The target was the AbiEi antitoxin C-terminal domain-containing protein from Glaciecola punicea.

Target sequence: MKSDLLRLQKEMVCAIQKGHTGFFNTSDIAYWVKKSSRDALTLFIHNAIKAGVLERVCKGVYVVSIFKPSGEGTLEALAKKIRSDYFVYVTAETELSRLGVISQLTMGYLTAMTNGRSGVFKTSFGTVEFTHTKKNIHAVMDDIWYDTDTGIHRAREALALRDLKRIGRNVGMLNEGLE

Starting minibinder sequence: MSALARLILSNPRVKAQLKKLKEEGEFVAVNVWFPELGEELDVYLEKKPNGKIKAYYHDPTSGELKVVDSDLEVD

Modelled complex:
Amino acid sequence: MKSDLLRLQKEMVCAIQKGHTGFFNTSDIAYWVKKSSRDALTLFIHNAIKAGVLERVCKGVYVVSIFKPSGEGTLEALAKKIRSDYFVYVTAETELSRLGVISQLTMGYLTAMTNGRSGVFKTSFGTVEFTHTKKNIHAVMDDIWYDTDTGIHRAREALALRDLKRIGRNVGMLNEGLE
Amino acid sequence: MSALARLILSNPRVKAQLKKLKEEGEFVAVNVWFPELGEELDVYLEKKPNGKIKAYYHDPTSGELKVVDSDLEVD
Repeated sequence: MKSDLLRLQKEMVCAIQKGHTGFFNTSDIAYWVKKSSRDALTLFIHNAIKAGVLERVCKGVYVVSIFKPSGEGTLEALAKKIRSDYFVYVTAETELSRLGVISQLTMGYLTAMTNGRSGVFKTSFGTVEFTHTKKNIHAVMDDIWYDTDTGIHRAREALALRDLKRIGRNVGMLNEGLE
Repeated sequence: MSALARLILSNPRVKAQLKKLKEEGEFVAVNVWFPELGEELDVYLEKKPNGKIKAYYHDPTSGELKVVDSDLEVD
């Protein structure tokens, strides 16, 4: 148990030093620990938290206590890990603020679309809000771009505006005549 | 099949996502850390009209979409 925890910590730190974002989900941990059952993996993760090796960020997502994520792109990395089996793109208020289309600042709050479940995840790193979209990936691929600086897809302005209207929040922030 | 393609497609999470593709036009994504590459990749898998699967990913440095296999079969 203790030697397995130290080995996990070493592997995670090594991964972060090589470019891993530092957010690990249950599947990532399963890769290294190779427990025979889900219950055994759950117990191992519980013990890792109790021992102070891992900290829980939200359901199913963890950080290494001694090497936590920080800086630019942290919320984007978290978003991708929460929905790591799904497509995700940043849109609506978050992207419109970044583009200067609206004056609202979105510090510590990331709004994204996903083909996974909708949900709001409030964490010590900030808040991530997902809205489910039924659109096929091909229906949006021309309207998004991959931002290598933050490692996530982002909506172009037109899609971000449509997504804001579809969510039904903050529509009054748009200037008359949509510029 | 290239060594990179073999590495990506042998990943257990990628294999699990492949099994979710039942109908034409279905699409799944999976974010996976590959220690062998030192890269965290977004792998995309799409069921084509001919029943084969297109597998691709974004190169994290260039941002280019790179094809792993355009005619993958899942058994």

All structures and effects reported here came from a structure prediction model, not from measurement, and real binding may differ.

## Design 1: K20R

K20R, in the binder's second helix, left the modelled interaction about as strong as in the starting design. Neither lysine nor arginine held a steady contact with the target, which probably explains the indifference. Elsewhere, binder Ala29 gained a backbone hydrogen bond with target Tyr86, and binder Gly25 lost one to target Asn136. The starting sequence remained the working design.

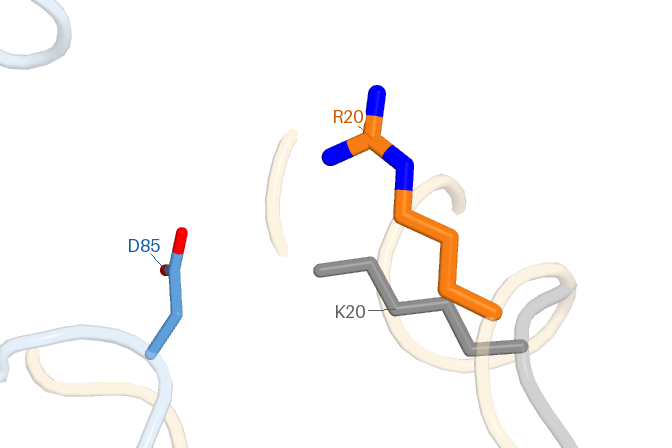
K20R near target Asp85, with the old side chain in gray, the new one in orange and the target in blue. Here and below, any dashes link polar atoms that lie close in one sampled model; some don't hold up in repeat predictions, and the text doesn't count them.

## Design 2: E40A

E40A, in the second strand, weakened the modelled interaction and was discarded. Binder Glu40 had rested against target His20, hydrogen-bonded to the backbone and side chain of Thr21, and formed a salt bridge with Lys81. The short, uncharged alanine kept none of these contacts, the likely cause of the decline, although hydrogen bonds elsewhere were also lost.

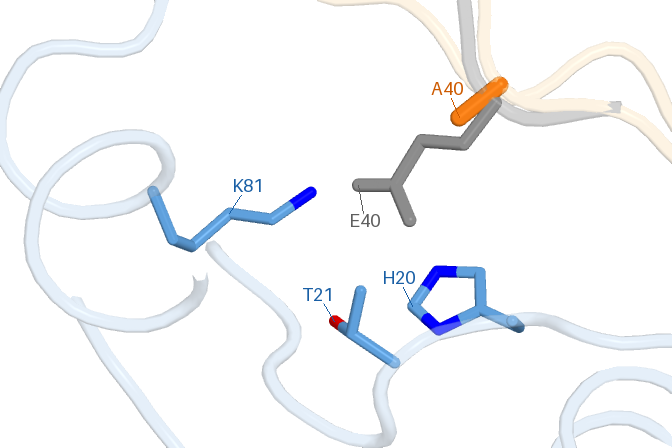
E40A with target His20, Thr21 and Lys81.

## Design 3: P35F

With the loop edit P35F, the modelled interaction was essentially unchanged. Proline had touched target Tyr31, and the larger phenylalanine reached Trp32 as well. Losses elsewhere, including the packing of binder Tyr44 against target Phe87, may have offset this gain. The working design kept proline.

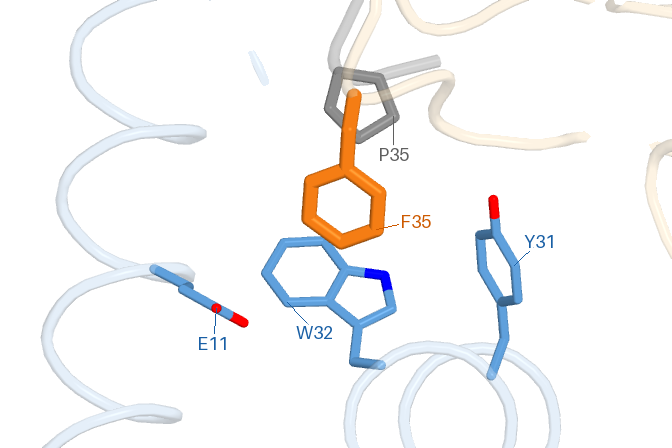
P35F with target Glu11, Tyr31 and Trp32.

## Design 4: E40K

The modelled interaction became far weaker with E40K, and the edit was rejected. The binder could no longer be placed reliably, so no contacts could be assigned to the lysine. It plausibly both gave up the glutamate's bonds to target Thr21 and Lys81 and brought a repelling charge near Lys81, which would explain why it cost more than alanine.

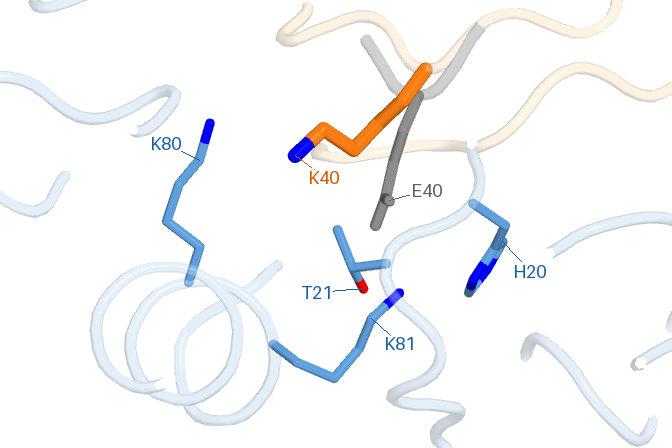
E40K with target His20, Thr21, Lys80 and Lys81.

## Design 5: N31Y

N31Y, in the first strand, strengthened the modelled interaction. Asparagine had hydrogen-bonded to target Lys81, whereas tyrosine lay against both Lys80 and Lys81 and preserved the packing and backbone hydrogen bond with Ser84. Binder Trp33 also gained contact with target Gly19. Lysines have long hydrocarbon stems, and covering them with a ring was probably worth more than the lost polar contact. N31Y entered the working design.

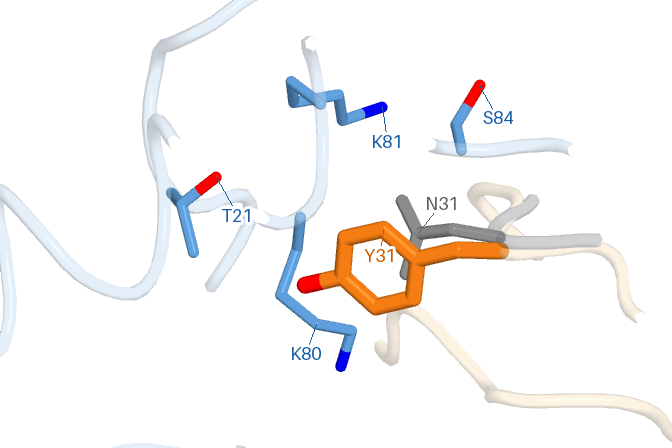
N31Y with target Thr21, Lys80, Lys81 and Ser84.

## Design 6: A29K

Adding A29K, in the same strand, made no appreciable difference to the modelled interaction. Alanine had sat against target Tyr86 and Phe87. Lysine stayed against Tyr86 and hydrogen-bonded to its backbone but no longer touched Phe87, apparently an even trade. The edit was not kept.

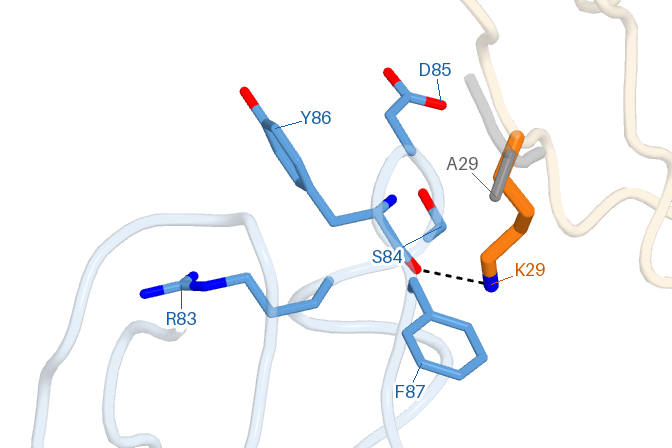
A29K with the target segment from Arg83 to Phe87.

## Design 7: W33I

W33I, also in the first strand, made the modelled interaction much weaker and was dropped. Tryptophan had spanned target Ala15, Lys18, Gly19, His20 and Trp32. Isoleucine retained His20 and Trp32 and met Phe24 and Asp28, but lost the rest. Contacts shifted elsewhere too, with binder Ala29 leaving target Tyr86 and binder Glu36 bonding to target Tyr31. A compact, branched side chain seemingly could not replace the broad indole ring.

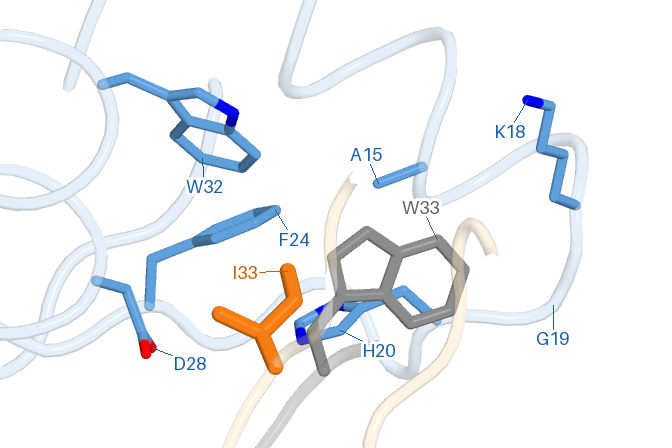
W33I with target Ala15, Lys18, Gly19, His20, Phe24, Asp28 and Trp32.

## Design 8: P60D

A weaker modelled interaction followed the loop edit P60D. Proline had only grazed target Tyr146 and Thr148, while aspartate formed a hydrogen bond to Tyr146, so the contacts did not explain the result. One possibility is that proline's rigidity helped shape the loop. The working design retained it.

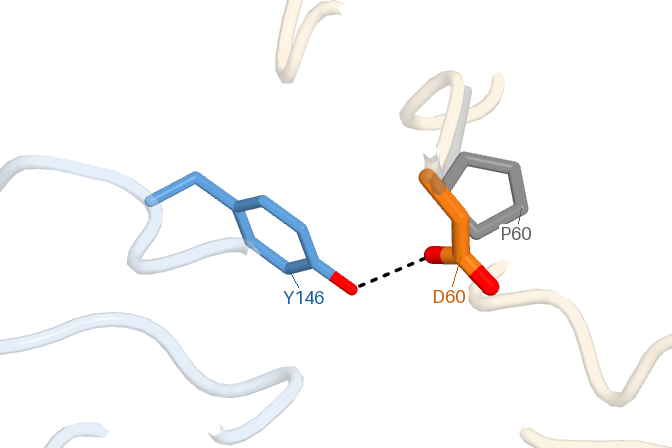
P60D with target Tyr146.

## Design 9: F27M

The modelled interaction held steady with F27M, in the first strand. Like phenylalanine, methionine nestled against target Phe87 and Ile137, and its backbone added a hydrogen bond to Asn115. A flexible hydrophobic side chain thus appeared to serve this nonpolar patch about as well as the ring. The edit was not carried forward.

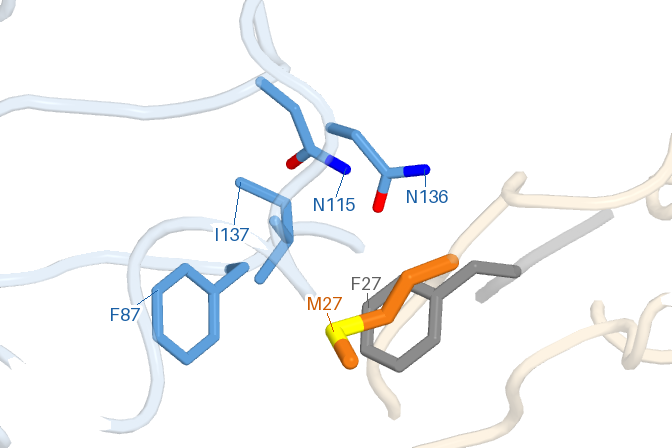
F27M with target Phe87, Asn115, Asn136 and Ile137.

## Design 10: E46D

E46D, in the second strand, had little effect on the modelled interaction and was set aside. Glutamate had both hydrogen-bonded to and leaned against target His138. The shorter aspartate kept only the hydrogen bond, suggesting that the packing contributed little.

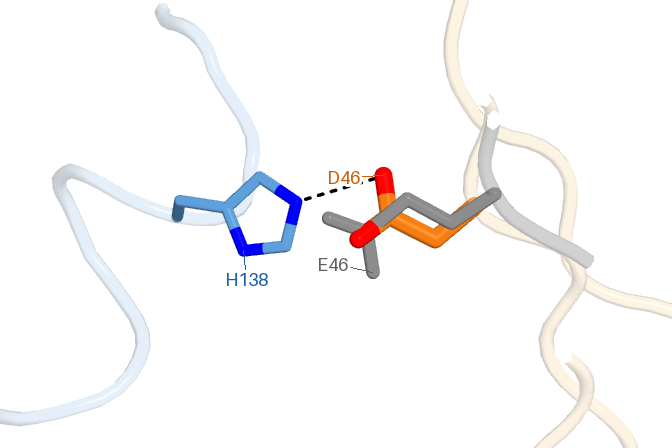
E46D with target His138.

## Design 11: E46Q

E46Q likewise left the modelled interaction at about the same strength. Neutral glutamine preserved the hydrogen bond to target His138 without the packing, while binder Phe27 and Tyr56 came against that histidine. A negative charge therefore seemed unnecessary here. The working design kept glutamate.

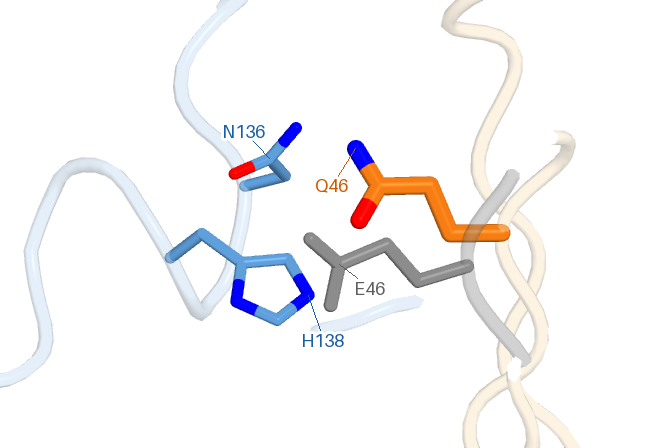
E46Q with target Asn136 and His138.

## Design 12: S62K

The loop edit S62K neither strengthened nor weakened the modelled interaction noticeably. Serine and lysine each merely brushed target Thr148, so the added length and charge probably lay too far out to matter. The edit was not adopted.

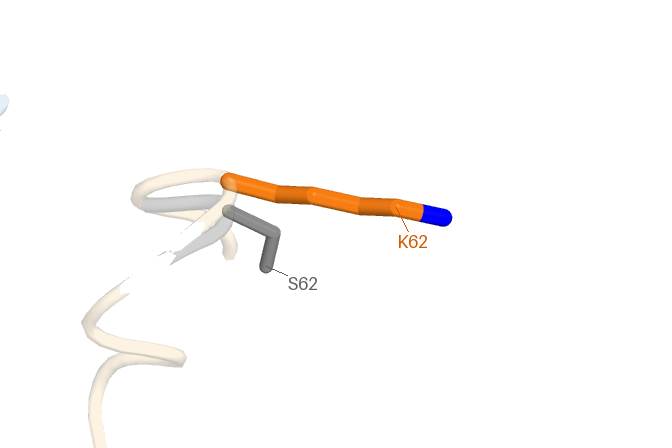
S62K, with no target residue near enough to be drawn.

## Design 13: Y56E

With Y56E, in the third strand, the modelled interaction grew stronger. Tyrosine had made only glancing contact with target His138, whereas glutamate hydrogen-bonded to it. Binder Glu46 stopped packing against that histidine but kept its own hydrogen bond. A carboxylate is a good acceptor for a histidine ring's NH, and the new bond probably accounted for the gain. Y56E joined N31Y in the working design.

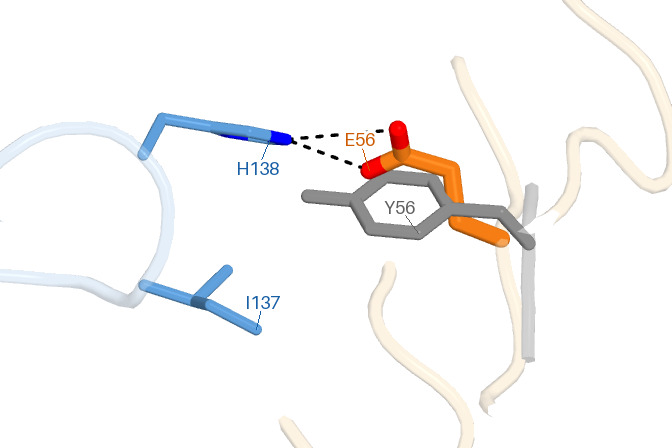
Y56E with target Ile137 and His138.

## Design 14: H58F

H58F, further along the third strand, produced a modelled interaction comparable to that of the working design and was not retained. Phenylalanine reproduced the histidine's packing against target Tyr146 and His153 but could not hydrogen-bond to His153, and binder Tyr44 also lost its bond to that residue. Either ring packing mattered most here, or closer contact between binder Pro60 and target Tyr146 may have compensated.

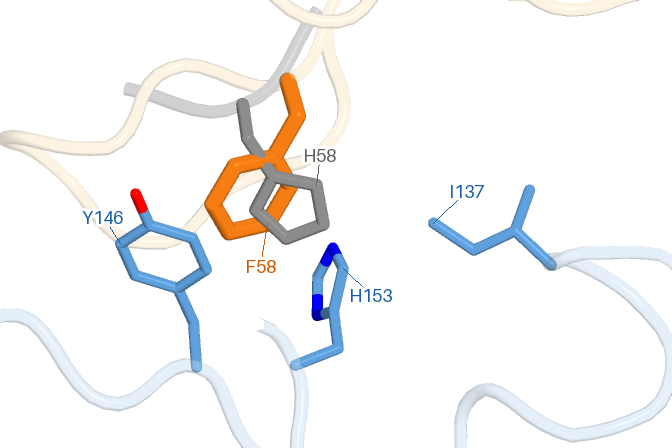
H58F with target Ile137, Tyr146 and His153.

## Design 15: F27Y

F27Y sharply weakened the modelled interaction and was rejected. Phenylalanine had lain against target Phe87, Asn136 and Ile137, but tyrosine made no lasting contact. Since methionine had been tolerated, the likely problem was the added hydroxyl, which may have been too polar or too bulky for this patch.

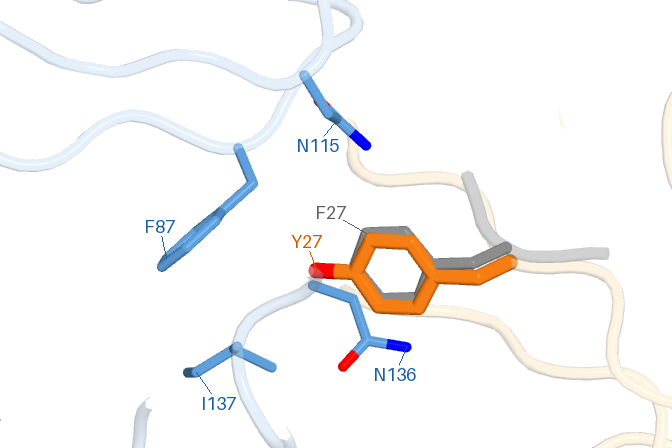
F27Y with target Phe87, Asn115, Asn136 and Ile137.

## Final design and target preferences

The best design overall was N31Y/Y56E. Its modelled interaction was far stronger than that of the starting design, and its interface was predicted with confidence.

Final sequence: MSALARLILSNPRVKAQLKKLKEEGEFVAVYVWFPELGEELDVYLEKKPNGKIKAEYHDPTSGELKVVDSDLEVD

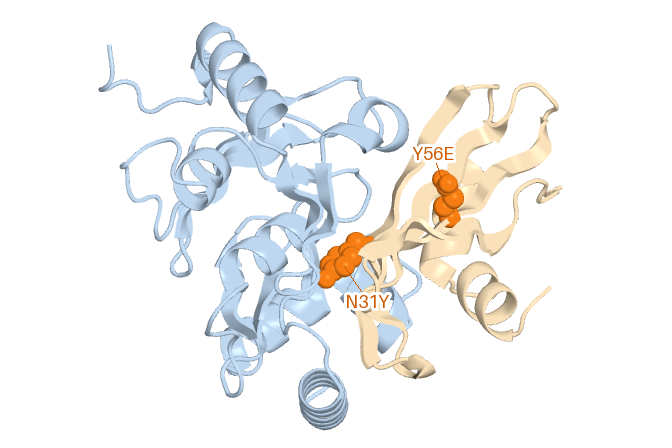
The whole final complex, with the target in pale blue, the binder in pale orange and the N31Y/Y56E side chains as orange spheres.

The predictions favored a binder whose strands combined hydrophobic packing with well-placed acids. For packing, they preferred tryptophan at binder position 33 against target Ala15 and Lys18 to His20, tyrosine at 31 against target Lys80 and Lys81, and phenylalanine or methionine at 27 against target Phe87 and Ile137. They favored glutamate at binder position 40, facing target Thr21 and Lys81, and at 56, facing target His138. Salt bridges from binder Arg13 to target Asp28 and Asp85, and from binder Asp42 to target Lys80, also featured in the interface, as did binder Tyr44, but these positions were never edited.

The edits tried at binder positions 20, 29, 35, 46, 58 and 62 were tolerated without benefit, though every variant kept a hydrogen-bonding group at 46 and a ring at 58. The predictions disfavored alanine at 40 and aspartate at 60, and weighed most heavily against lysine at 40, isoleucine at 33 and tyrosine at 27.